User: The target is a restriction endonuclease from Flavobacteriaceae, and the binder is a 76-residue minibinder.

Target sequence: MPCSKLSKANNLNDFLSLCNHIKKLPYGRTKNRSDYVSVLKENKGTCSTKHAFLKQVAIENNQDKVLLFIGIYKMNNSNTKGVGDVLQQNNLEYIPEAHTYLKINNTTLDITRSTTSGESFKNVLLVETEILPNDIGDFKIEFHKNYIKQWLLNDNLNHKFEDIWHIRELCIAALST

Starting binder: SLEEILKLIKEEVKITTQGQIIELIAKSLFAFKDNPEFDELAERAFQILVDHYGEEEGERLMALALLRFKVLIKNQ

Co-folded model of the target and the binder:
């Protein structure tokens, strides 16, 4: 039970206290972006690693009502400050972006940051699916890419997949300080 | 064997979450990737999903299991 053991070594003995601790950790990529155990070893994390870590602790403690999800939402300037110029320059209203979160007793819990952007991704959610902690790596990437490829076909957009993926990377870079 | 794996899938679909059954099916398909019974496993696993979740949800879950299988193949 490695995630539960690491939590106890950090004096985090109940799930609510653990959620609050993880929420307060700085947002940031760990050395191995899919190794969710690193959240407490490096004391930072992303939506993927923070929520996957919490799901793993729930698994280790037989908490079957805690579910891990990825969702694809419409990332735009209204919900994600800083991406509007990149989107406008490329004639895009939004880019489908992946987000990882929990559902506990059917209620969404997102503890990515102590603060919010002021808008819920749920209002612009396109699709979501339950995943397991190890799915935040290659599966999440392939799920996201597959959605974008289908989106380009279905909406008859003139962009190639590779161009959209590059534009997405520019949007993400624009969010960095 | 095929029948042993299908029995496990049929039992597990009743007591596991959607994410868990998707993983089990994908790993089962991966174990059968070079087996002549691969297509039969895929067809019968799909039918188990349809029988439990209905046609629409079963199709969605099978598509996700196949995507996970594709990732397993790429990473072998």

Where do they meet?

Expert: The target site runs from a strand bearing Thr129 and Glu130, through a loop with Ile131 and Leu132, to a helical surface presenting Asp135, Asp138, Phe139, Glu142 and Phe143. Binder residues 17 to 23 face the strand and loop, and the binder's fourth helix lies against the helical surface. Nothing here is measured in a lab: every structure and every effect is a computed prediction.

User: The first round is Leu72Lys, at a fourth-helix position with no steady target contact. Which direction does predicted binding move?

Expert: Upward, by prediction, so this variant becomes the incumbent, the design that further changes build on. Lys72 has no steady contact either, though binder Val71 now rests against target Phe139. Any benefit is probably indirect.

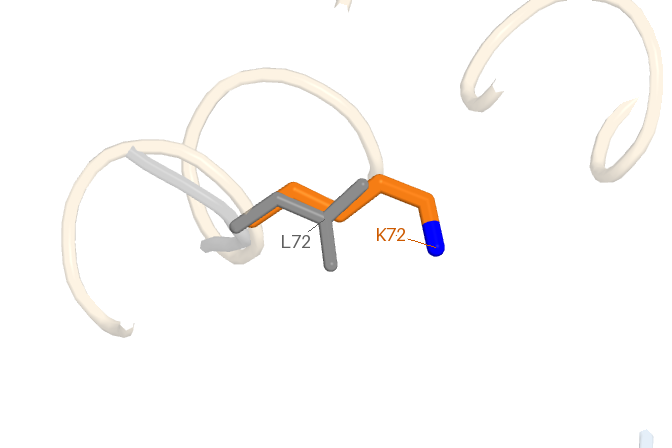
Leu72Lys is shown with the old side chain gray and the new one orange; target residues, blue in close-ups, are too distant to appear here. Each close-up shows one of several predicted models, with close polar atoms joined by dashes; the text follows the consensus of the predictions, so the two can differ.

User: Binder Arg68 forms a salt bridge with target Asp135, hydrogen-bonds to the Glu130 backbone and lies against Phe139. Were the binder to carry Arg68Val, how would it fare?

Expert: Likely far worse than the incumbent, with no reliable binding pose predicted. Valine is short and uncharged, so it presumably cannot replace arginine's reach or polar bonds. Arg68 stays.

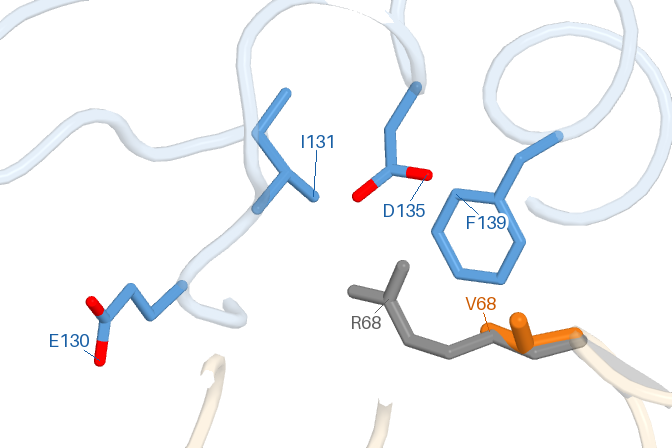
Arg68Val is laid onto the earlier design's pose, beside target Glu130, Ile131, Asp135 and Phe139.

User: Thr17, in a binder loop, touches and hydrogen-bonds to target Glu130. Is the Thr17Gly variant predicted to bind less well than the incumbent?

Expert: Yes, much weaker binding is predicted, and the change is dropped. Gly17 only grazes Glu130, and binder Arg68 loses its bond to that residue's backbone. Removing the side chain probably costs an anchor and loosens the loop.

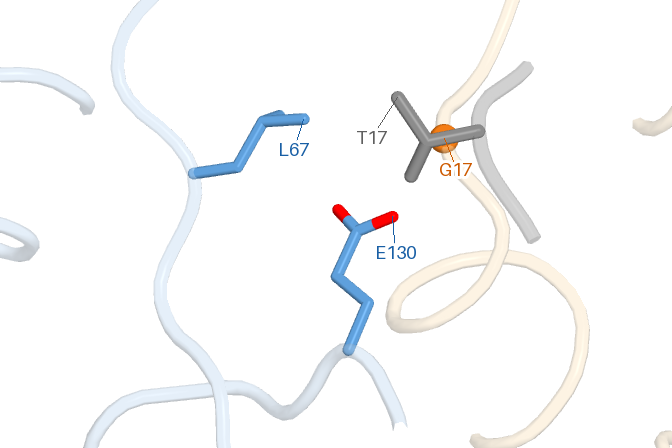
Thr17Gly appears with target Leu67 and Glu130.

User: Binder Leu2, in the first helix, has no steady target contact, while Gly19, in the second, makes a backbone hydrogen bond to target Glu130. Is predicted binding lost with Leu2Ile/Gly19Ala?

Expert: No, a large gain is predicted, and both changes join the incumbent. Ala19 keeps the bond and nestles against target Glu130, Ile131 and Leu132, although binder Arg68 loses its bond to the Glu130 backbone. Ile2 makes no lasting contact. The added methyl plausibly fills a small gap and steadies the helix, but neither change is tested alone.

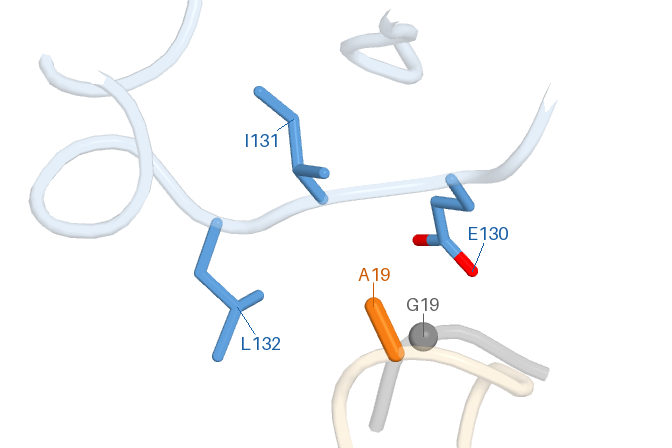
Gly19Ala appears with target Glu130, Ile131 and Leu132.

User: Leu64, on the binder's fourth helix, sits against target Phe143. Would Leu64Gln be preferred over the incumbent?

Expert: No, the incumbent is predicted to bind better and stays. Gln64 merely brushes target Thr129, Phe139 and Phe143. A polar amide probably suits this aromatic patch less than leucine does.

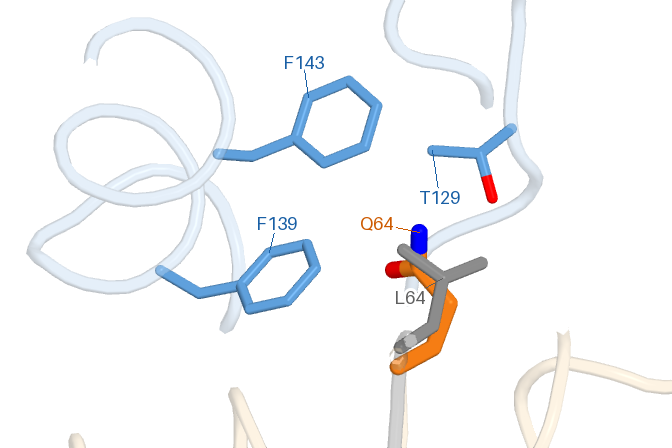
Leu64Gln is shown near target Thr129, Phe139 and Phe143.

User: Ser1, at the binder's tip, and Lys7, in its first helix, lack steady target contacts. Tell me plainly whether Ser1Met/Lys7Glu helps or harms predicted binding.

Expert: Neither, really, in the prediction, so the pair is not kept. The new residues do not engage the target either, which probably explains it.

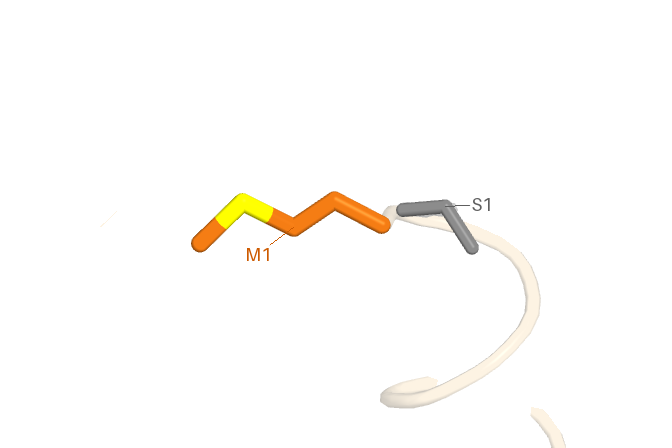
Ser1Met is shown with no target residue near enough to draw.

User: Binder Leu64 meets target Phe143, and Val71, on the same helix, touches target Asp138 and Glu142. Which direction does modelled binding move with Leu64Tyr/Val71Asp?

Expert: Sharply downward, as computed, and the incumbent stands. There is no dependable pose to inspect. Aspartate may be repelled by the two target acids, and tyrosine may be too bulky, but their effects cannot be separated.

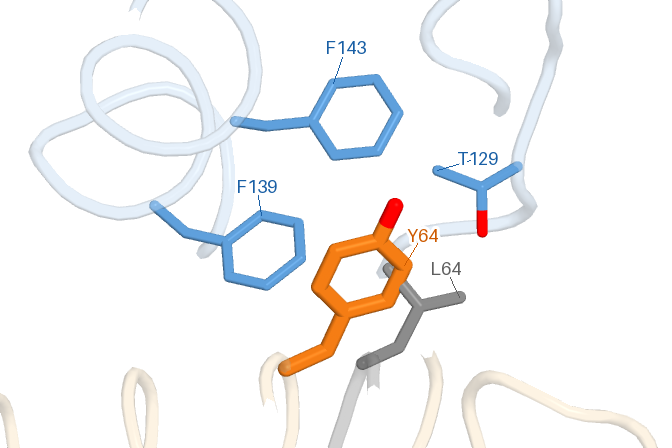
Leu64Tyr appears with target Thr129, Phe139 and Phe143.

User: On the binder's fourth helix, Arg60 hydrogen-bonds to target Thr129, Leu64 touches target Phe143, and Leu67 lies against target Phe139, Glu142 and Phe143. How would a binder carrying Arg60His/Leu64Glu/Leu67Arg fare?

Expert: Likely far worse than the incumbent, which is retained. The prediction cannot place this binder with confidence. Burying two charges against phenylalanines is a plausible cause, though losing Arg60 could contribute.

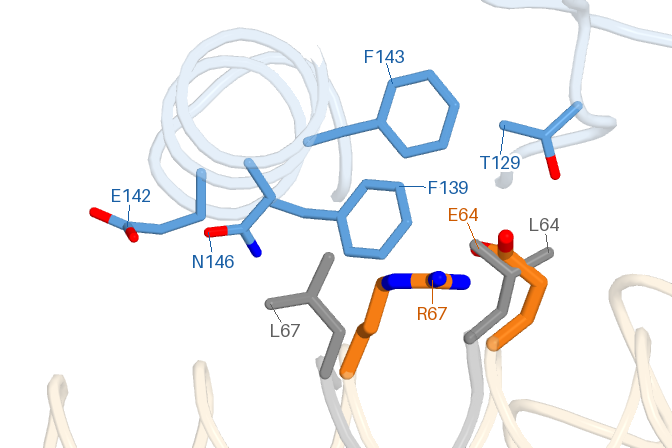
Leu67Arg and Leu64Glu appear with target Thr129, Phe139, Glu142, Phe143 and Asn146.

User: Back at binder Thr17, which touches and hydrogen-bonds to target Glu130, is weaker binding predicted with Thr17Asn?

Expert: Yes, far weaker binding is expected, so threonine stays. Asn17 still touches and bonds to Glu130, but binder Gln18 and Ala19 both lose their backbone hydrogen bonds to it. Together with the glycine result, this suggests that threonine's particular shape holds the neighboring backbone in position.

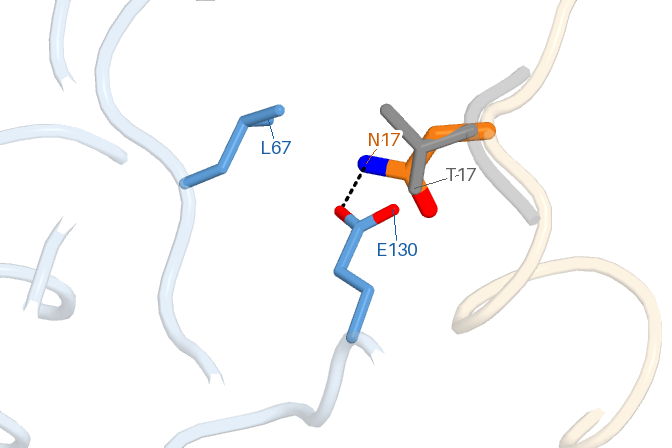
Thr17Asn is shown beside target Leu67 and Glu130.

User: Binder Leu64 contacts target Phe143, and Lys74, near the end of the same helix, forms a salt bridge with target Glu142. Is modelled binding lost with Leu64Gln/Lys74Arg?

Expert: Yes, predicted binding declines, and neither change is kept. Arg74 preserves the salt bridge and leans on Glu142, while Gln64 trades Phe143 for contact and a hydrogen bond with target Thr129. Since Leu64Gln also does worse alone, it is the likelier cause.

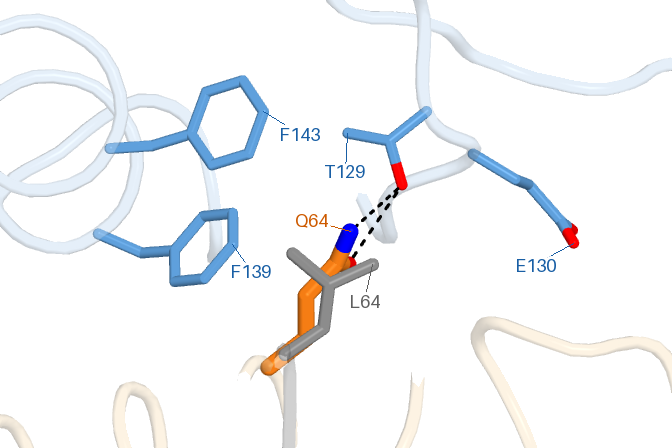
Leu64Gln appears with target Thr129, Glu130, Phe139 and Phe143.

User: Binder Leu67 touches target Phe139, Glu142 and Phe143, and binder Val71 touches target Asp138 and Glu142. Would Leu67Phe/Val71Ile be preferred over the incumbent?

Expert: No, neither design is predicted to bind better, so the incumbent remains. Phe67 keeps leucine's partners and adds target Asn146, and Ile71 meets Phe139 and Glu142, but binder Leu64 comes away from Phe143. The gains and losses may cancel.

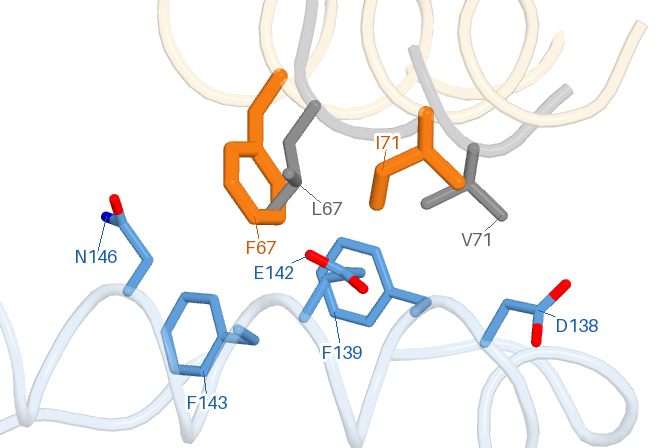
Leu67Phe and Val71Ile appear with target Asp138, Phe139, Glu142, Phe143 and Asn146.

User: Binder Ile22 and Arg44, in the second and third helices, have no steady target contact, while Leu64 rests on target Phe143. Tell me plainly whether Ile22Ala/Arg44Lys/Leu64Met helps or harms.

Expert: It helps predicted binding, and all three changes enter the incumbent. Met64 spans target Thr129 and Phe143, while Ala22 and Lys44 stay out of steady contact. Flexible, nonpolar methionine may reach the strand without giving up the ring, but the other two changes could also matter.

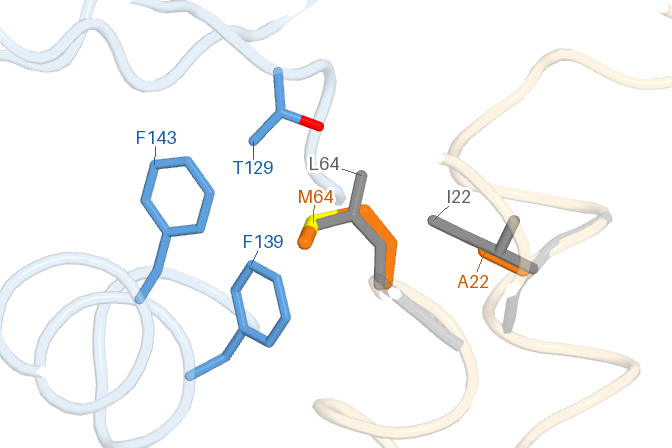
Leu64Met and Ile22Ala are shown with target Thr129, Phe139 and Phe143.

User: Binder Gln20, in the second helix, grazes target Leu132. In the fourth, Leu67 contacts target Phe139, Glu142 and Phe143, and Asn75 hydrogen-bonds to target Asp138. Which way does computed binding move with Gln20Asp/Leu67Thr/Asn75Tyr?

Expert: Steeply downward in the prediction, with no trustworthy pose, so the set is dropped. Threonine may cover the phenylalanines poorly, aspartate adds negative charge near an acidic site, and tyrosine may forfeit the Asp138 bond. Any of these could be responsible.

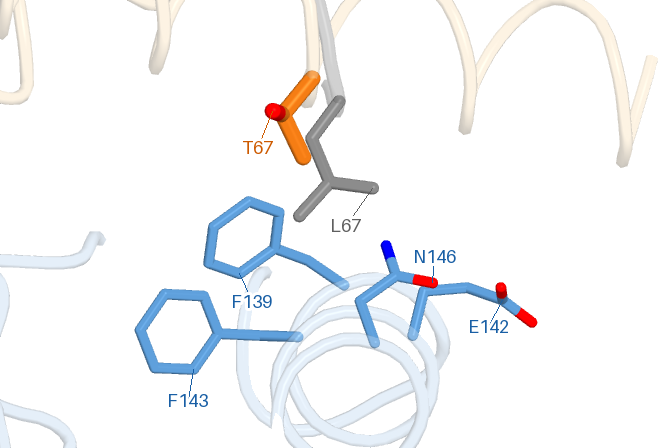
Leu67Thr appears with target Phe139, Glu142, Phe143 and Asn146.

User: Glu23, in the binder's second helix, lies against target Leu132 and near the like-charged Asp135. Were the binder to carry Glu23Asp, how would it fare?

Expert: It is expected to be on par with the incumbent, which keeps Glu23. Asp23 still touches Leu132 and is no longer close to Asp135, so that repulsion seems to cost little.

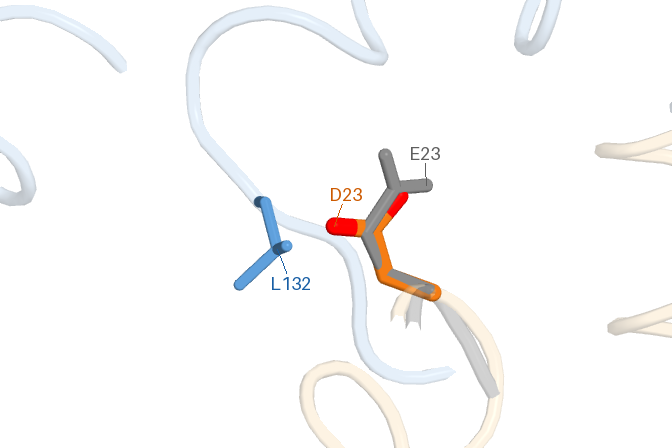
Glu23Asp is shown beside target Leu132.

User: Binder Ala19 fits against target Glu130, Ile131 and Leu132, with a backbone bond to Glu130, and binder Asn75 bonds to target Asp138. Is weaker binding expected from Ala19Tyr/Asn75Arg?

Expert: Yes, much weaker binding is predicted, and the incumbent holds. Tyr19 touches Leu132 and hydrogen-bonds to target Asp135, Arg75 forms a salt bridge with Asp138, and binder Met64 and Val71 gain contact with target Phe139. Yet binder residues 17 to 19 all lose their bonds to Glu130. The large ring probably pries that segment away, though Arg75 may share the blame.

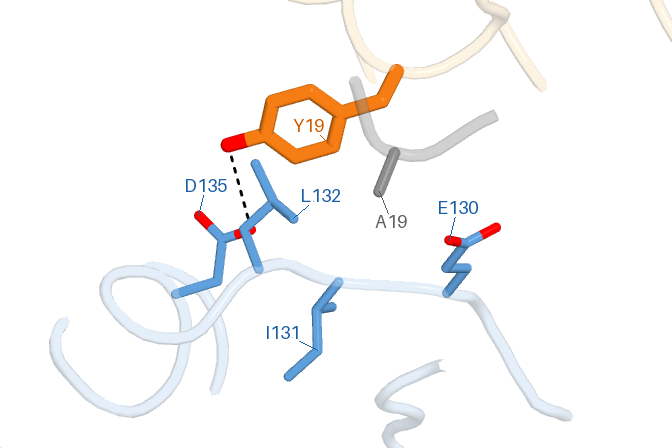
Ala19Tyr appears with target Glu130, Ile131, Leu132 and Asp135.

User: Which design comes out best overall?

Expert: The one carrying Leu2Ile/Gly19Ala/Ile22Ala/Arg44Lys/Leu64Met/Leu72Lys. It is predicted to bind far better than the starting binder, with a confidently modelled interface.

Final binder: SIEEILKLIKEEVKITTQAQIAELIAKSLFAFKDNPEFDELAEKAFQILVDHYGEEEGERLMAMALLRFKVKIKNQ

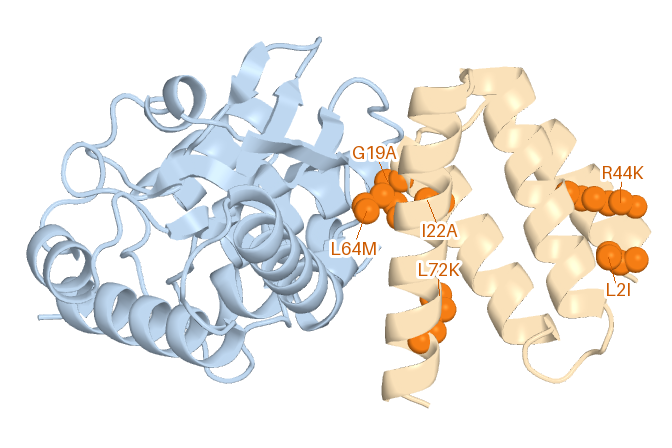
The whole final complex is shown with the target pale blue, the binder pale orange and the side chains that differ from the start as orange spheres.

User: What does this target want from a binder?

Expert: The predictions favor two anchors. One is binder residues 17 to 19 hydrogen-bonding to target Glu130, with threonine at 17 and a small residue at 19, alanine in the best design. Nearby, either glutamate or aspartate at 23 can rest on target Leu132.

The other is the binder's fourth helix, with nonpolar side chains on and around target Phe139 and Phe143: methionine or leucine at 64, leucine at 67 and valine at 71, with Phe67 and Ile71 tolerated as a pair. Around them, binder Arg68, Lys74 and Asn75 meet target Asp135, Glu142 and Asp138 respectively, though of these three only Arg68 is tested alone.

The predictions disfavor glycine or asparagine at 17, glutamine at 64 and valine at 68. Combined changes also argue, less directly, against bulk at 19 and charges at 64, 67 or 71. Extra contacts elsewhere do not appear to make up for losing the bonds between binder residues 17 to 19 and target Glu130.